Tuning a minibinder against an Alteromonas cob(I)yrinic acid a,c-diamide adenosyltransferase

Target: MKIYTRTGDKGSTQIYADKAVRVDKDDLVVQSYGDMDELNSHIGLLAAYVAARHKPMLHDIQRNLFQAGFAISASSTLTQTDVENLETLIDSITNKMQPNTTFVLPGGSKAAAQAHVCRAVCRRAERAVISLSKHYEVPEVVHAYLNRLSDFLFTFARFMNVEAGVEETKV

Starting binder, 70 residues: MTLAEQFAEAIQTAARRIRDIDDPEESEQIIRIKVGMLFFMGPYVSLEEIYDLLDEDGRAVFRELLRLRR

Predicted complex (target, then binder):
Amino acid sequence: MKIYTRTGDKGSTQIYADKAVRVDKDDLVVQSYGDMDELNSHIGLLAAYVAARHKPMLHDIQRNLFQAGFAISASSTLTQTDVENLETLIDSITNKMQPNTTFVLPGGSKAAAQAHVCRAVCRRAERAVISLSKHYEVPEVVHAYLNRLSDFLFTFARFMNVEAGVEETKV
Amino acid sequence: MTLAEQFAEAIQTAARRIRDIDDPEESEQIIRIKVGMLFFMGPYVSLEEIYDLLDEDGRAVFRELLRLRR
């Protein structure tokens, strides 16, 4: 148990009952993990909207988000390979689509609209973790993963409209 | 390794680190970030399994995390 420099009380209770040990819900740590939790939940909802063949890949992303959470302050299985896997997915999907030379509104099919929600939330989670990294040493792989994940979600949203035969609305 | 086993290992490591340092501010930071992990992962793991995997020092830390989450 945590040991104070003084004795006479139960060390664990006094250390953690110290008036300085309080976690407000708007703390950068709580915001960062909260934003990651929200992102993960939105990806779960996205998985509910997509064809069955896409669900395992989205579930793997959800597992990697838990590993990103561990990586912030503990041992994790998240590595650069996971970032490269997202890049491979982006390239694979991009090869199945015509190049887009116009700007379009985020939306279309339910899956595409939800993927854009995931993308925006992912970018907010990334900003929160960047702010956290000013006070905690956050491994670069966490930043890289969240950054690439938002790129994937953008590409996937486009792909969900292509698969659904839904024409995207120009800006 | 399951999420519960991985979480238990993280708490056990935190307990060891807190014991080894003589800086209350650093100990508080370690606890705070583990509370964040609990907010994120807690709904998806067995708290009883985590508790069972911890030694006495880890259990003391875990009880504090649960108290602070409330």

The site is a mostly helical surface. The binder's second helix lies across the target's Val29, Tyr33, Phe66 and Phe70, while its first helix reaches toward Gln67 and Ser75. All structures and outcomes here are computed, with each change judged from a predicted interface and nothing measured.

1. I33D/R67H/L68Y is predicted to be harmful, so the starting design remains the running best. Binder Ile33 sat against the target's Val29, Ile72, Ser73 and Tyr136. Aspartate keeps only Tyr136, pairing with target Lys25 but approaching like-charged Asp26. Binder position 68 also loses target Val21. Surrendering nonpolar contact is a plausible cost.

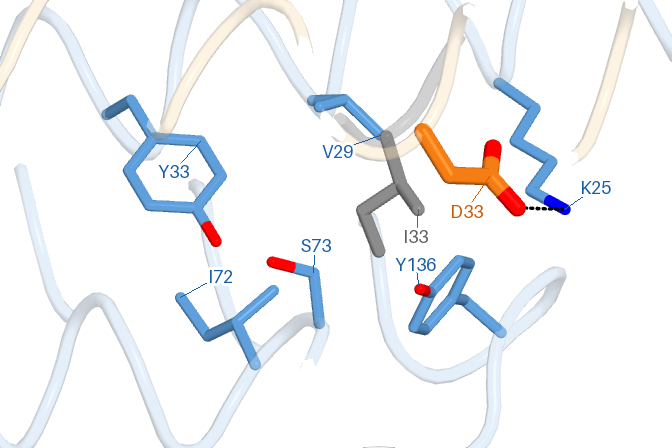
I33D near target Lys25, Val29 and Ile72, with the old side chain gray, the new one orange and target residues blue. Here and below, any dashes link polar atoms that lie close in one sampled model; the text goes by what most predictions agree on, which may be fewer bonds.

2. M37F/M41I/L65I is predicted to be helpful and becomes the running best. Binder Phe37 keeps methionine's contacts with target Tyr33 and Phe70 and adds Gly69 and Ser73; a flat ring may suit the space over glycine. Binder Ile41 retains target Phe66 and Phe70, while Ile65 stays off the interface. No substitution can be credited alone.

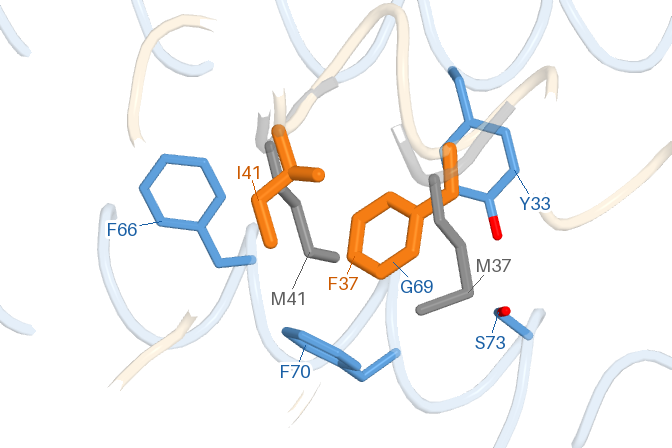
M37F and M41I beside target Tyr33, Phe66, Gly69 and Phe70.

3. For Q6E/F37G/F40V, the prediction is very harmful. The binder cannot be placed reliably, so new contacts are unknown. Shrinking both phenylalanines probably strips away much of the surface that met the target's Tyr33, Phe66 and Phe70.

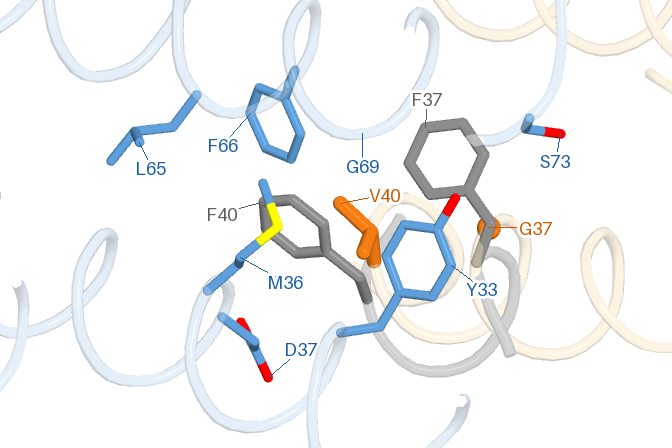
F40V and F37G, laid onto the earlier design's pose, near target Tyr33, Phe66 and Gly69.

4. I18L/F37L/F40L is predicted to be harmless, but offers no gain and is not kept. In a shifted pose, binder Leu37 still reaches target Tyr33, Gly69 and Phe70, and Leu40 keeps Tyr33, Met36, Asp37 and Phe66. Sizeable nonpolar side chains apparently suffice without rings.

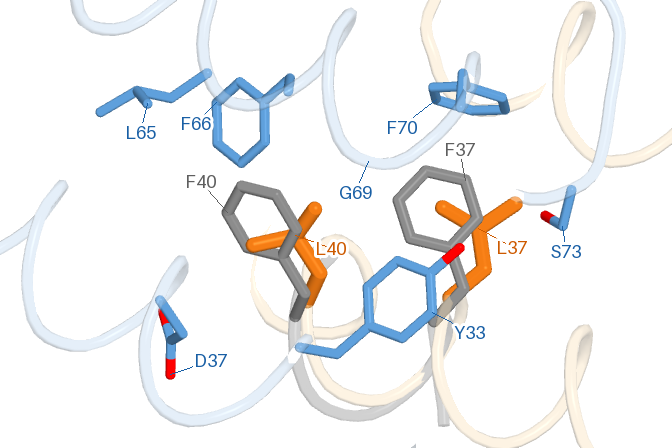
F40L and F37L near target Tyr33, Phe66 and Phe70, with the old binder laid onto the new pose.

5. R19E/F40W/I41W comes out as very harmful in the prediction. The binder docks differently: its Trp40 moves toward target Val30 and Gly34, while Trp41 takes over Met36, Asp37 and Phe66. Adjacent tryptophans may be too bulky for the original fit. Binder position 19 has no stable contact either way.

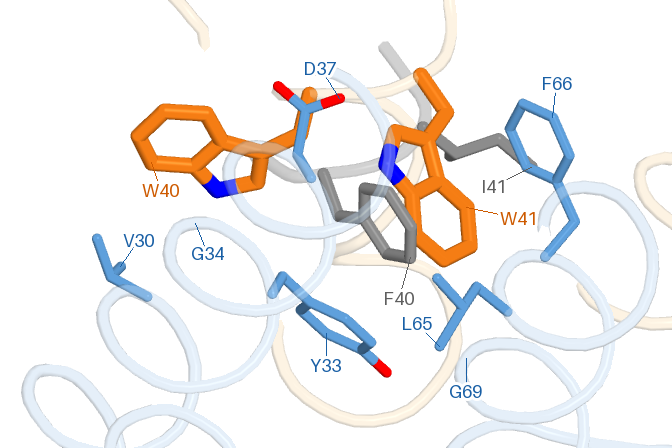
F40W and I41W among target Val30, Tyr33, Asp37 and Phe66.

6. Q6S/R32Q/F40M is also predicted to be very harmful. Binder Ser6 lacks glutamine's hydrogen bonds to target Gln67 and the Ser75 backbone, and Gln32 drops arginine's bond to the target's Arg22 backbone. Met40 preserves most of phenylalanine's contacts, so the lost polar links are the likelier cause.

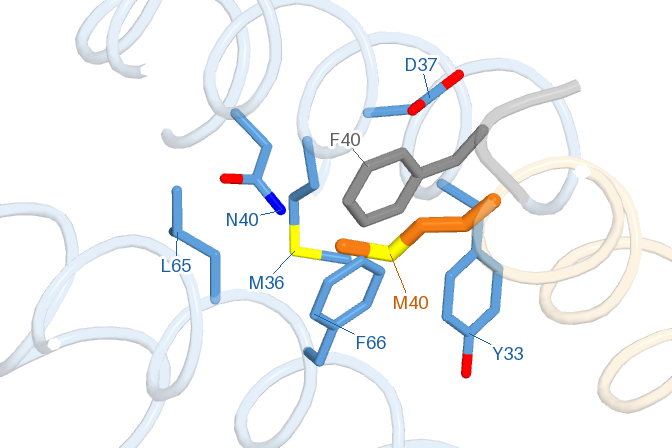
F40M beside target Tyr33, Met36, Leu65 and Phe66.

7. With Q6L/I31L/K34N, the predicted effect is severely harmful. Binder Leu6 touches target Phe70, Ala74 and Ser75, but its side chain cannot hydrogen-bond. Binder Asn34 only grazes target Ser73, which lysine bonded to, and Leu31 loses target Tyr16. Added nonpolar contact does not seem to compensate.

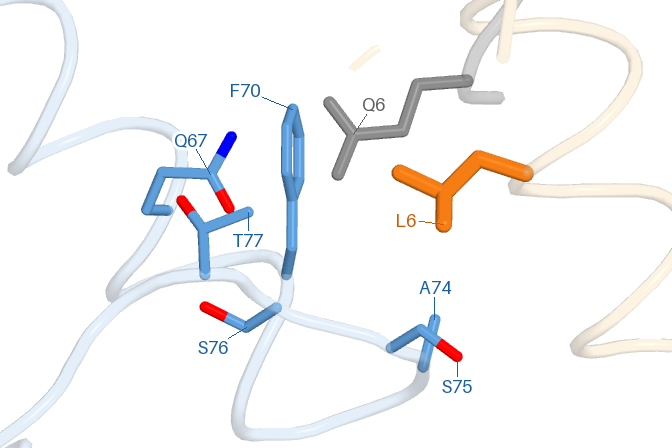
Q6L near target Gln67, Phe70, Ala74 and Ser75.

8. I31R/F40R/Y44L is predicted to be strongly harmful, and no dependable binding arrangement emerges. Arginine at binder position 40 would bring charge among the target's Met36, Leu65 and Phe66, a plausible mismatch despite nearby Asp37. The other substitutions could contribute too.

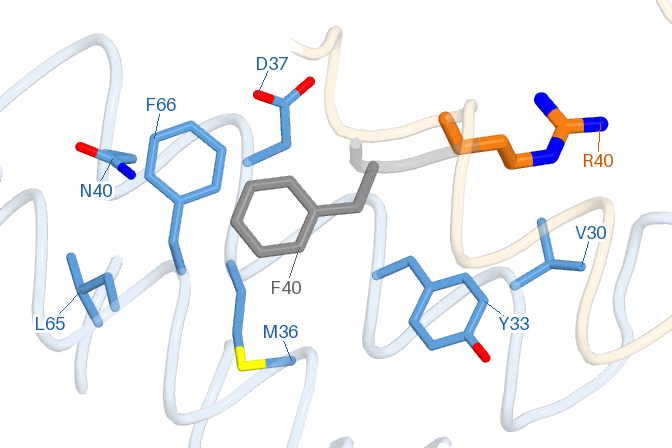
F40R with target Met36, Asp37, Leu65 and Phe66.

9. The prediction for A10Q/K34F/Y44W is harmless, leaving the running best unchanged. Binder Gln10 gains hydrogen bonds to target Ser73 and the Phe70 and Ser75 backbones. Meanwhile, binder Phe34 cannot form lysine's bonds to target Ser73, and Gln6 loses its Ser75 bond. Trp44 keeps target Phe66. Gains and losses may cancel.

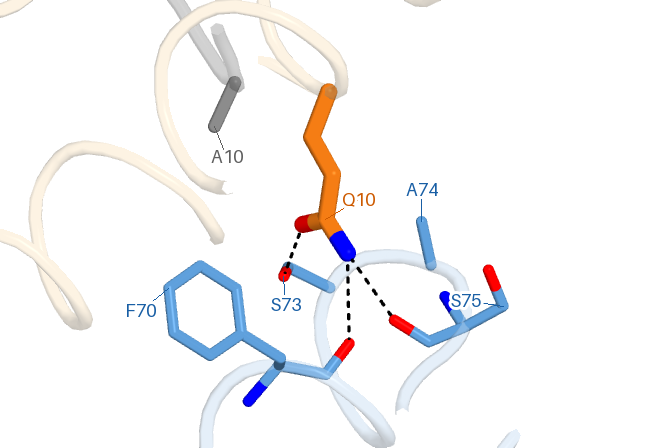
A10Q beside target Phe70, Ser73, Ala74 and Ser75.

10. D20I/S27T/E64Q is predicted to do serious harm. Binder Thr27 now touches target Lys19, and Gln64 bonds to its backbone, while Ile20 makes no lasting contact. The pose shifts and binder Lys34 loses a bond to target Ser73, but the contacts do not explain so large a drop.

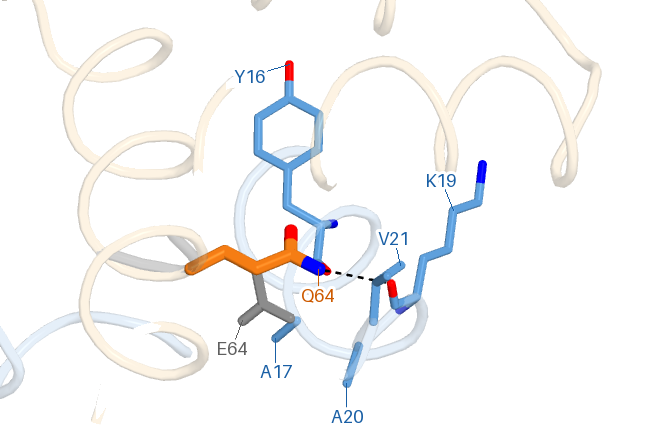
E64Q near target Tyr16, Lys19 and Val21, with the old binder laid onto the new pose.

11. Q29K/K34H/L66R is predicted to be helpful and is carried forward as the running best. Binder Lys29 stays against target Tyr136 and adds a hydrogen bond to the His135 backbone, a natural use of its long, amine-tipped chain. Binder His34 touches target Ser73 without lysine's bonds, and Arg66 is off the interface. The new bond may help, though the pose also shifts.

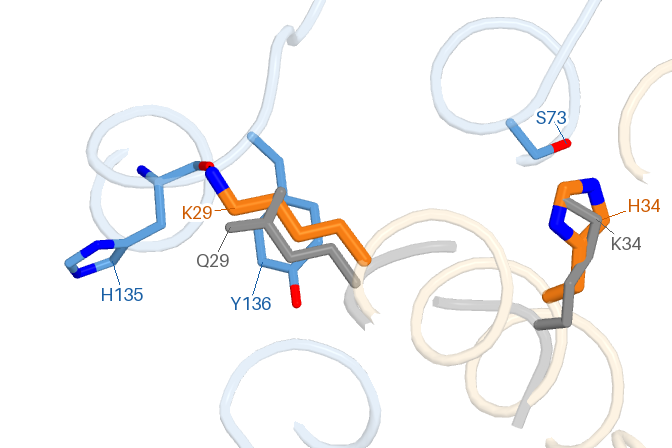
Q29K and K34H with target Ser73, His135 and Tyr136.

12. K29Q/H34K/F37M, which restores three starting residues, is harmful by prediction. Binder Lys34 recovers its bonds to target Ser73, but Gln29 loses the His135 bond and Met37 no longer covers target Gly69. Those losses seem to outweigh the recovery, although this variant cannot separate them.

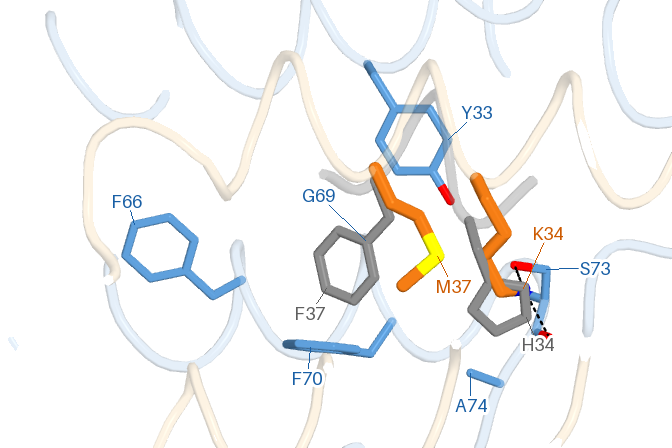
F37M and H34K near target Tyr33, Gly69, Phe70 and Ser73.

13. I21S/R32A/F40M is predicted to be harmless and is set aside. Binder Ala32 gives up arginine's salt bridge to target Asp27 and bond to the Arg22 backbone, while Met40 again keeps most contacts. Since positions 32 and 40 tolerate change here, Q6S becomes the main suspect in variant 6, albeit in a different background.

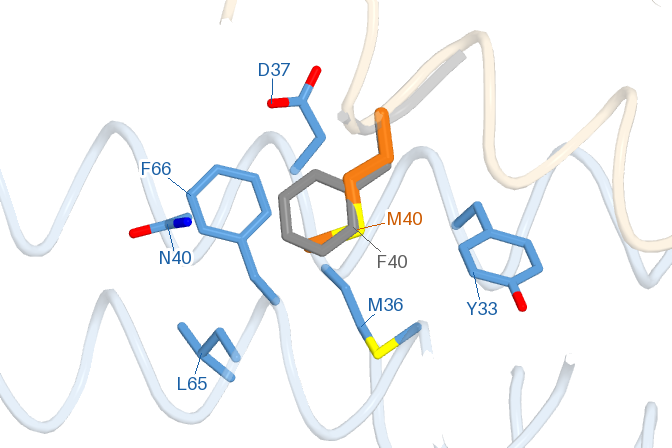
F40M against target Tyr33, Met36, Asp37 and Phe66.

14. F37I/F40I/E64S registers as harmful in the prediction. Binder Ile37 loses target Gly69, and Ile40 loses Met36, Asn40 and Leu65; Ser64 is peripheral. The leucine pair in variant 4 kept Gly69 and Met36, suggesting that isoleucine's branching near the backbone limits its reach.

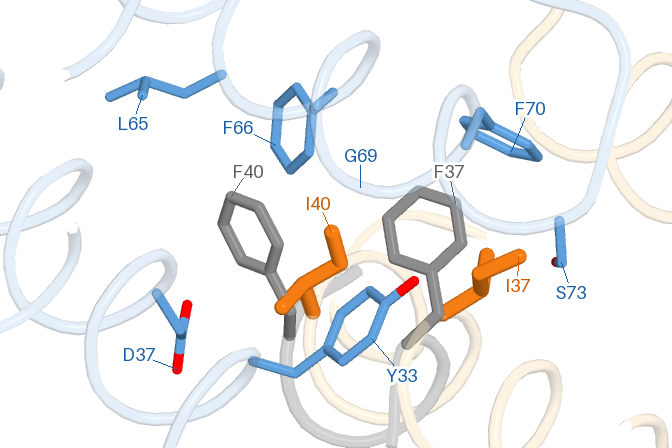
F40I and F37I near target Tyr33, Leu65, Phe66 and Gly69.

15. P24D/R32Y/F40N is predicted to be highly harmful. Binder Asp24 gains a salt bridge to target Arg6, and Tyr32 trades arginine's polar links for contact with target Asp26, Val29 and Val30. The binder's Asn40 retains only target Tyr33 and Asp37, and is probably too short and polar for the hydrophobic patch beyond.

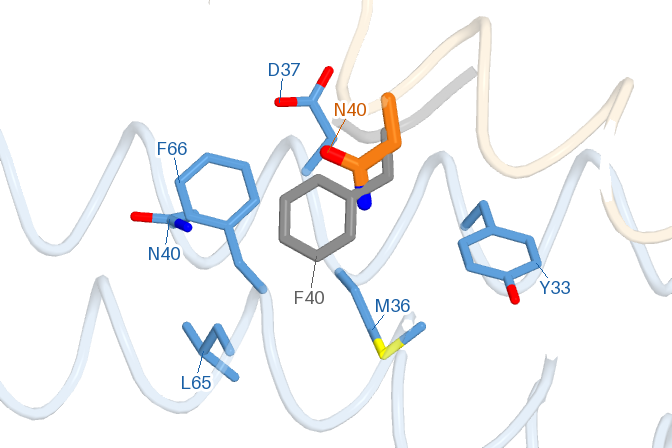
F40N with target Tyr33, Met36, Asp37 and Phe66.

The overall best is variant 11, which carries Q29K/K34H/M37F/M41I/L65I/L66R and has a confidently predicted interface.

Final binder: MTLAEQFAEAIQTAARRIRDIDDPEESEKIIRIHVGFLFFIGPYVSLEEIYDLLDEDGRAVFREIRRLRR

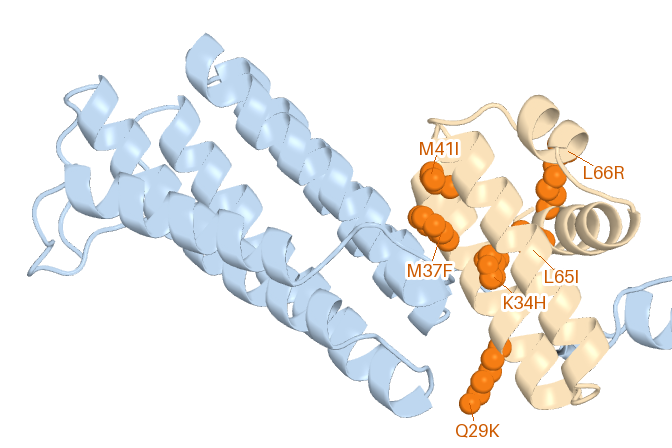
The final complex, with the target pale blue, the binder pale orange and side chains that differ from the start as orange spheres.

The predictions favor a hydrophobic core at binder positions 37, 40 and 41, covering the target's Tyr33, Met36, Phe66, Gly69 and Phe70. Phe37, Phe40 and Ile41 serve best among the combinations tried, with leucine tolerated at 37 and 40, and methionine at 40. Around that core, they favor nonpolar Ile33 against target Val29 and Ile72, Gln6 bonding to target Gln67, and Lys29 reaching the target's His135 backbone. Binder positions 32 and 34 look more forgiving.

Since substitutions always came in groups, the cautions are inferences: avoid replacing Gln6, putting aspartate at 33, placing small, polar or beta-branched residues at 37 or 40, or crowding 40 and 41 with tryptophans.